Designing a minibinder against a MarR-type protein

A helical surface that mixes nonpolar side chains with polar and charged ones poses a double problem: a binder must cover the greasy parts without stranding groups that prefer water. Our site lies on a bacterial HTH MarR-type domain-containing protein, and the binder has 89 residues. Nothing here rests on measurement; every structure and effect is predicted.

Target sequence: MQSPTGVGFLLSQMGVFVSDGFAERVAALGLTPPQVGVLRLISQTPGLSQQALADRLGILPSRMVGLVDDLEARGLVERSRNPQDRRLYALHPTERGWETLASVSVIAVEFEREVCAPLSEREAGVLTDLLRRLADGHELPVGVHLGYRHLTEGDAG

Starting binder: MKKKKSEIILALLLGILSHMFDPKEIKRLEKAIEKLEKILEKAEKTGGPLSEETIKKIEELLEELDDPKKKILRIIIKKIIKIFNEENE

The binder meets the target mainly through its first and fourth helices. Each design alters the baseline, the best binder so far, and is compared with it.

We begin with H19V/K71M/I72Y. Binder His19 hydrogen-bonds to target Arg40 and Ser105 and packs against Ser105 and Ala108, while binder Lys71 grazes target Glu95 and binder Ile72 rests on target Trp98. The predicted effect on affinity is detrimental. No reliable pose emerges. Valine lacks histidine's polar ring, but any of the changes could be responsible.

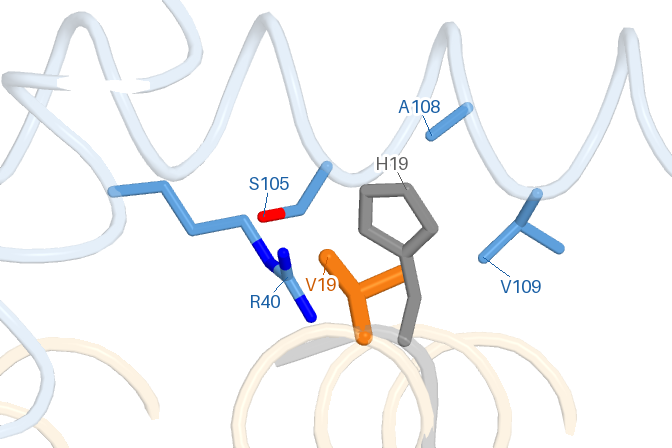
H19V near target Arg40, Ser105, Ala108 and Val109, with the old side chain gray, the new one orange and the target blue. Only one of the repeated predictions is pictured each time, with dashes for its possible hydrogen bonds; the text counts only contacts that most of the models share.

H19F/I72L/I83L revisits binder His19 and Ile72, and alters Ile83, which lies against target Val106. My guess is that this weakens binding. The binder has no dependable placement. Phenylalanine cannot hydrogen-bond through its ring, and leucine branches differently from isoleucine; either may matter.

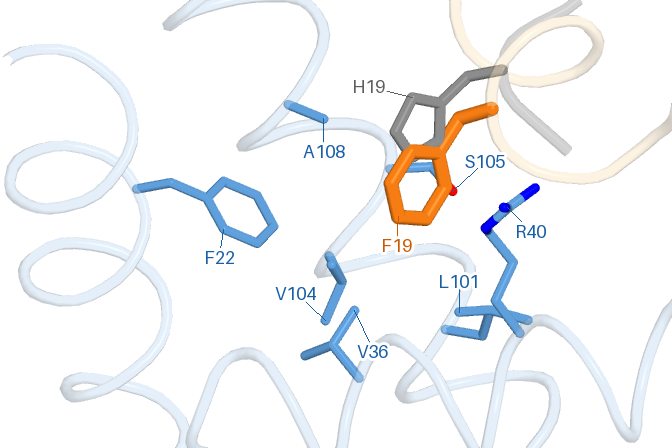
H19F among target Val36, Arg40, Leu101, Ser105 and Ala108.

In I16G/R28E/K79V, binder Ile16 starts out against target Ser105, Val106 and Val109. Binder Arg28 has no lasting contact, and Lys79 packs on target Ala102 and hydrogen-bonds to Ser103. For binding, the combination is predicted to be very harmful. The pose becomes uncertain, plausibly because both helices give up side-chain reach at once.

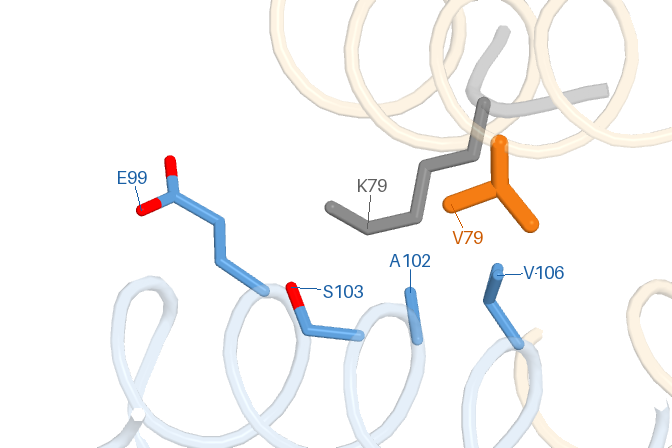
K79V beside target Glu99, Ala102, Ser103 and Val106.

G15E changes a first-helix glycine that only brushes target Val109. The likely effect is that binding gets stronger. Glu15 now packs against that valine. Binder Ser18 and His19 gain backbone hydrogen bonds with target Gln44, and binder Lys71 forms a salt bridge with target Glu95, although His19 loses its Ser105 hydrogen bond and Ala108 contact. Glutamate probably helps by adding packing surface and favoring a helix more than glycine does. This becomes the baseline.

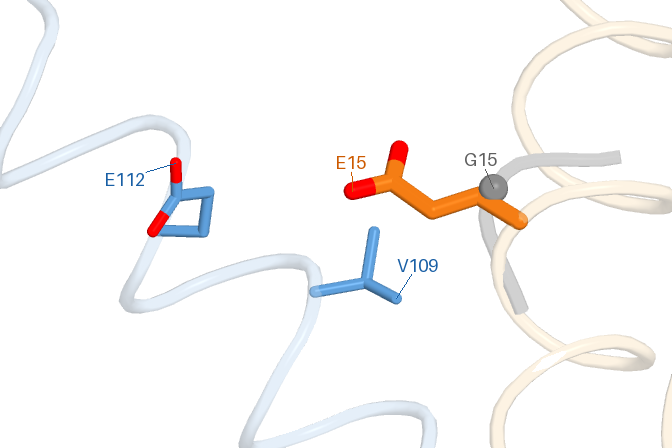
G15E beside target Val109 and Glu112.

E15D/I16L/K79R alters binder Glu15 and Ile16, which share target Val109, and binder Lys79, now against target Ala102, Ser103 and Val106. These changes may leave the binder far less potent than the baseline. No convincing complex forms. Each swap keeps its chemical class, so length and shape may matter at one or more of these positions.

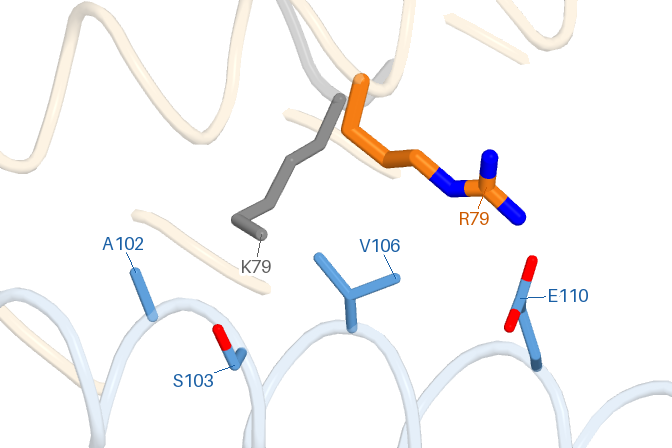
K79R, laid onto the earlier pose, near target Ala102, Ser103, Val106 and Glu110.

I16E/F21L/E87D changes binder Ile16 in its valine patch, loop residue Phe21 on target Trp98, and Glu87, which skims target Arg113. Against the baseline, it is predicted to give a much poorer binder. The placement is unresolved. Burying a carboxylate against valines is a likely cost, though the smaller side chain at 21 could contribute.

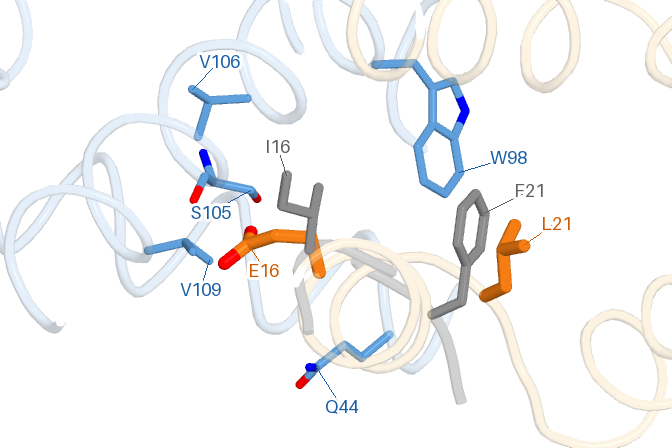
I16E and F21L, laid onto the earlier pose, near target Gln44, Trp98, Ser105, Val106 and Val109.

K3A/I16V/E87A replaces binder Lys3, salt-bridged to target Glu121, along with Ile16 and Glu87. The expected effect on affinity is detrimental. Val16 keeps isoleucine's partners, but neither alanine holds a contact. Binder Ser18 and Met20 lose backbone hydrogen bonds to target Gln44 and Ser43, respectively, and His19 leaves target Ser105. The missing salt bridge or the smaller valine may explain the decline.

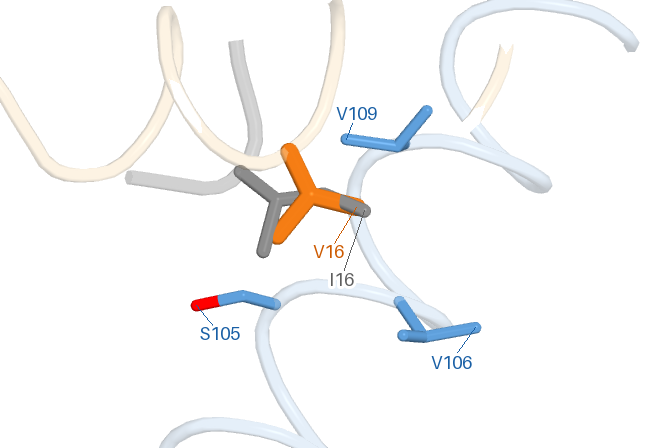
I16V against target Ser105, Val106 and Val109.

I16G, alone, removes the binder side chain lying on target Ser105, Val106 and Val109. My guess is that it greatly weakens binding. No credible pose remains. Here the change is isolated, so we can infer that this arrangement depends on Ile16, for packing, helix stability or both.

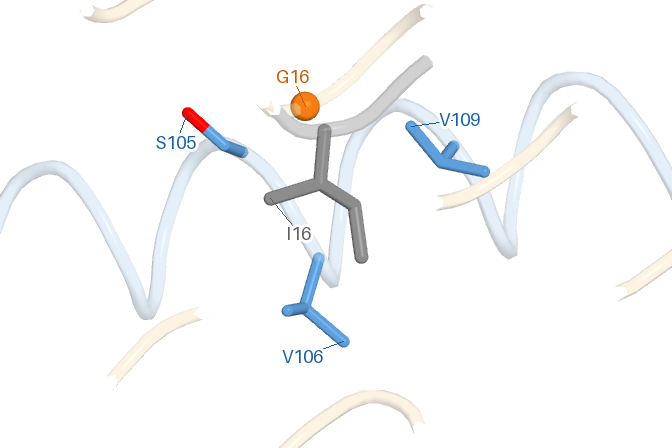
I16G facing target Ser105, Val106 and Val109.

I16D/H19L/E87Y changes binder Ile16 and Glu87 together with His19, which now touches target Ser105 and makes a backbone hydrogen bond with Gln44. For binding, the set is computed to be very harmful. The binder finds no clear position. Aspartate seems ill suited to the valine patch, though its effect cannot be separated from the others.

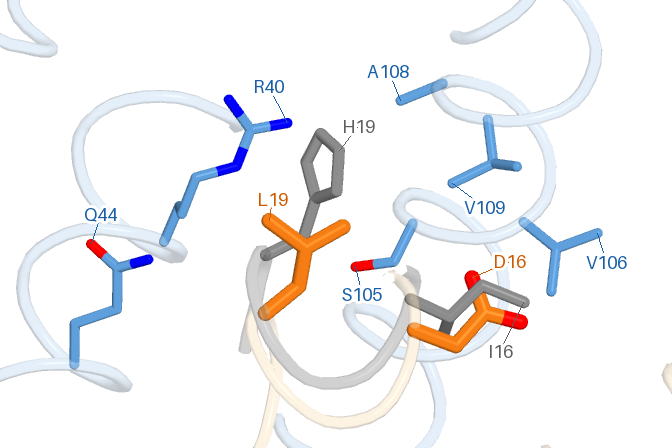
H19L and I16D, laid onto the earlier pose, near target Arg40, Gln44, Ser105, Val106 and Val109.

I16L/S18M/E87Y again alters binder Ile16 and Glu87, and adds Ser18, which has a backbone hydrogen bond with target Gln44. The likely effect is that binding gets much weaker. The pose is indeterminate. Both Leu16 designs lose it while Val16 keeps it, hinting that branching near the backbone suits this patch, although neither residue is tested alone.

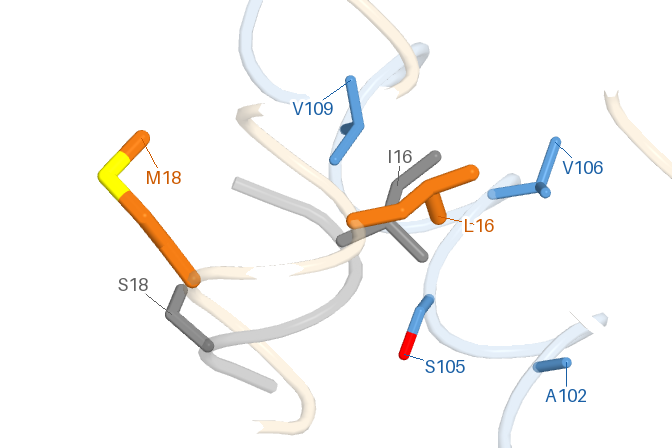
I16L and S18M near target Ala102, Ser105, Val106 and Val109.

H19N/F21Y/D22F covers the end of the binder's first helix and the following loop. His19 and, faintly, Asp22 meet target Gln44, while Phe21 lies on target Trp98. The changes may render the binder much less potent. No trustworthy complex results, and the contacts do not reveal why.

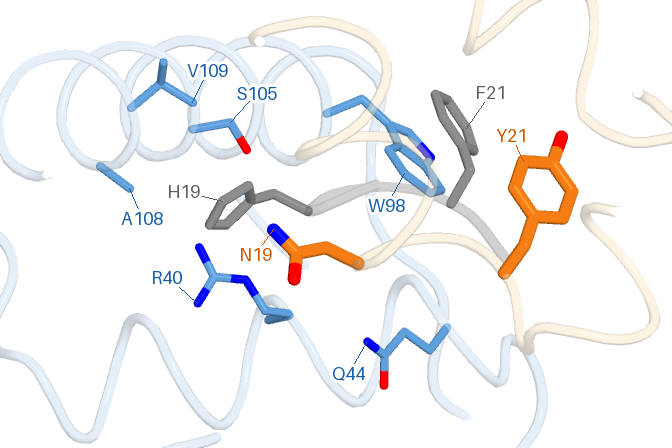
H19N and F21Y near target Arg40, Gln44, Trp98 and Ser105.

I76H changes a fourth-helix residue that hardly reaches target Ala102. Against the baseline, it is predicted to give a far poorer binder. The pose is no longer well defined. So light a contact explains little; perhaps a polar ring disrupts nonpolar packing within the binder.

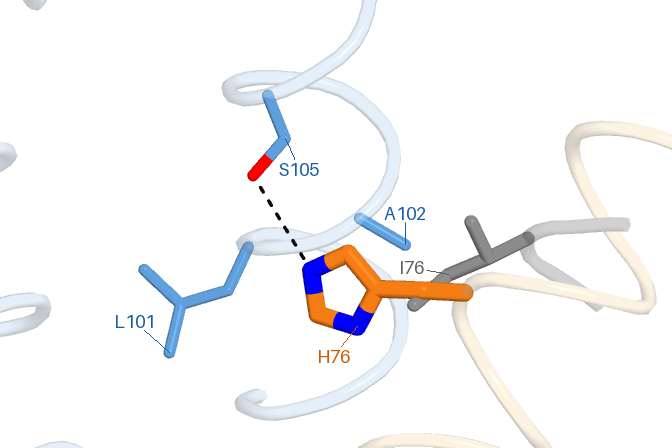
I76H near target Leu101, Ala102 and Ser105.

In L12P/M20Q/K71E, binder Leu12 starts against target Arg113. Binder Met20 packs on target Leu101, Ala102 and Ser105 and has a backbone hydrogen bond with Ser43, while binder Lys71 pairs with target Glu95. The predicted effect on affinity is strongly beneficial.

The binder shifts. Pro12 packs on target Ser105, Val106 and Val109, with a backbone hydrogen bond to Ser105, and Ile16 gives up those valines. Gln20 lies against target Arg40 and Trp98 and hydrogen-bonds to Ser43. Binder Ala11 reaches target Val109, and binder Glu15 gains Ser105 and a salt bridge to Arg40. Glu71 has no steady partner, and Ser18 loses its bond to target Gln44. The new pose seems to cover the valines while pairing polar groups better, but no single change can take the credit. All three enter the baseline.

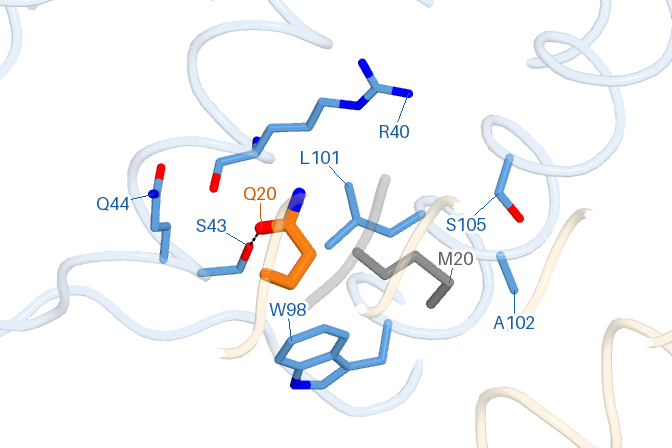
M20Q among target Arg40, Ser43, Gln44, Trp98 and Leu101.

E15S/Q20Y/I76A alters binder Glu15 and Gln20, both in contact with target Arg40, and binder Ile76, now resting on target Trp98. My guess is that this greatly weakens binding. No firm placement survives. Serine cannot form the salt bridge, tyrosine may crowd glutamine's spot, and alanine offers tryptophan little surface.

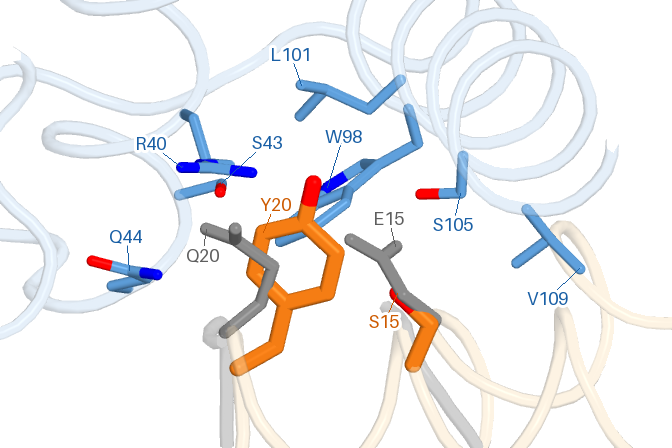
Q20Y and E15S near target Arg40, Ser43, Trp98, Ser105 and Val109.

H19F replaces a binder histidine that now only grazes target Arg40 and Gln44. For binding, it is predicted to be very harmful. Phe19 packs on Arg40, but binder Gln20 loses that contact, Pro12 loses its hydrogen bond to target Ser105, and Ile16 moves from target Leu101 to Ser105. The ring apparently gains its contact by unsettling its neighbors.

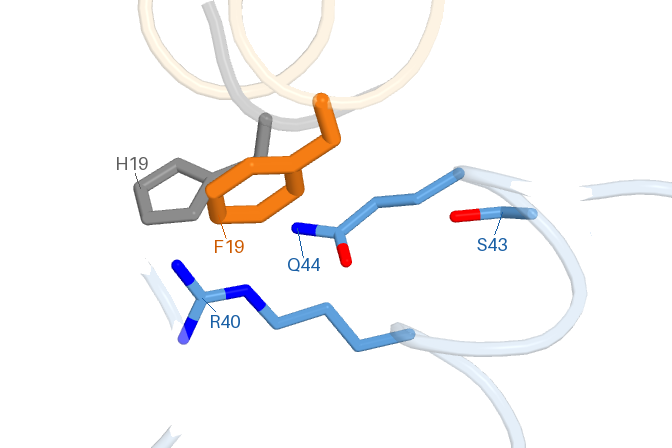
H19F beside target Arg40, Ser43 and Gln44.

The best design overall carries L12P/G15E/M20Q/K71E. It has a confidently modelled interface and is predicted to bind far better than the start.

Final binder: MKKKKSEIILAPLLEILSHQFDPKEIKRLEKAIEKLEKILEKAEKTGGPLSEETIKKIEELLEELDDPKKEILRIIIKKIIKIFNEENE

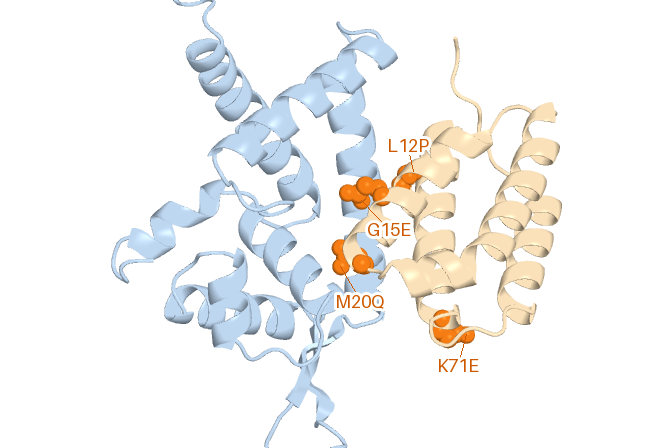
The final complex, with the target pale blue, the binder pale orange and the side chains that differ from the start as orange spheres.

What does this target want? The predictions favor compact nonpolar cover for its Val106 and Val109, supplied by binder Ala11, Pro12 and Ile83, with binder Ile16 on target Leu101. They favor a long acidic side chain at binder position 15 to reach target Arg40, and a polar amide at 20 for target Ser43. On the fourth helix, isoleucines 72, 75 and 76 gather around target Trp98, and Lys79 lies along target Glu99 and Ala102.

The predictions argue against glycine or acids at binder position 16, histidine at 76 and phenylalanine at 19, although the acids appear only alongside other changes. Every design replacing His19 fares worse. Binder Glu87 ends up near the like charge of target Glu110, but whether relieving that would help remains untested in this pose.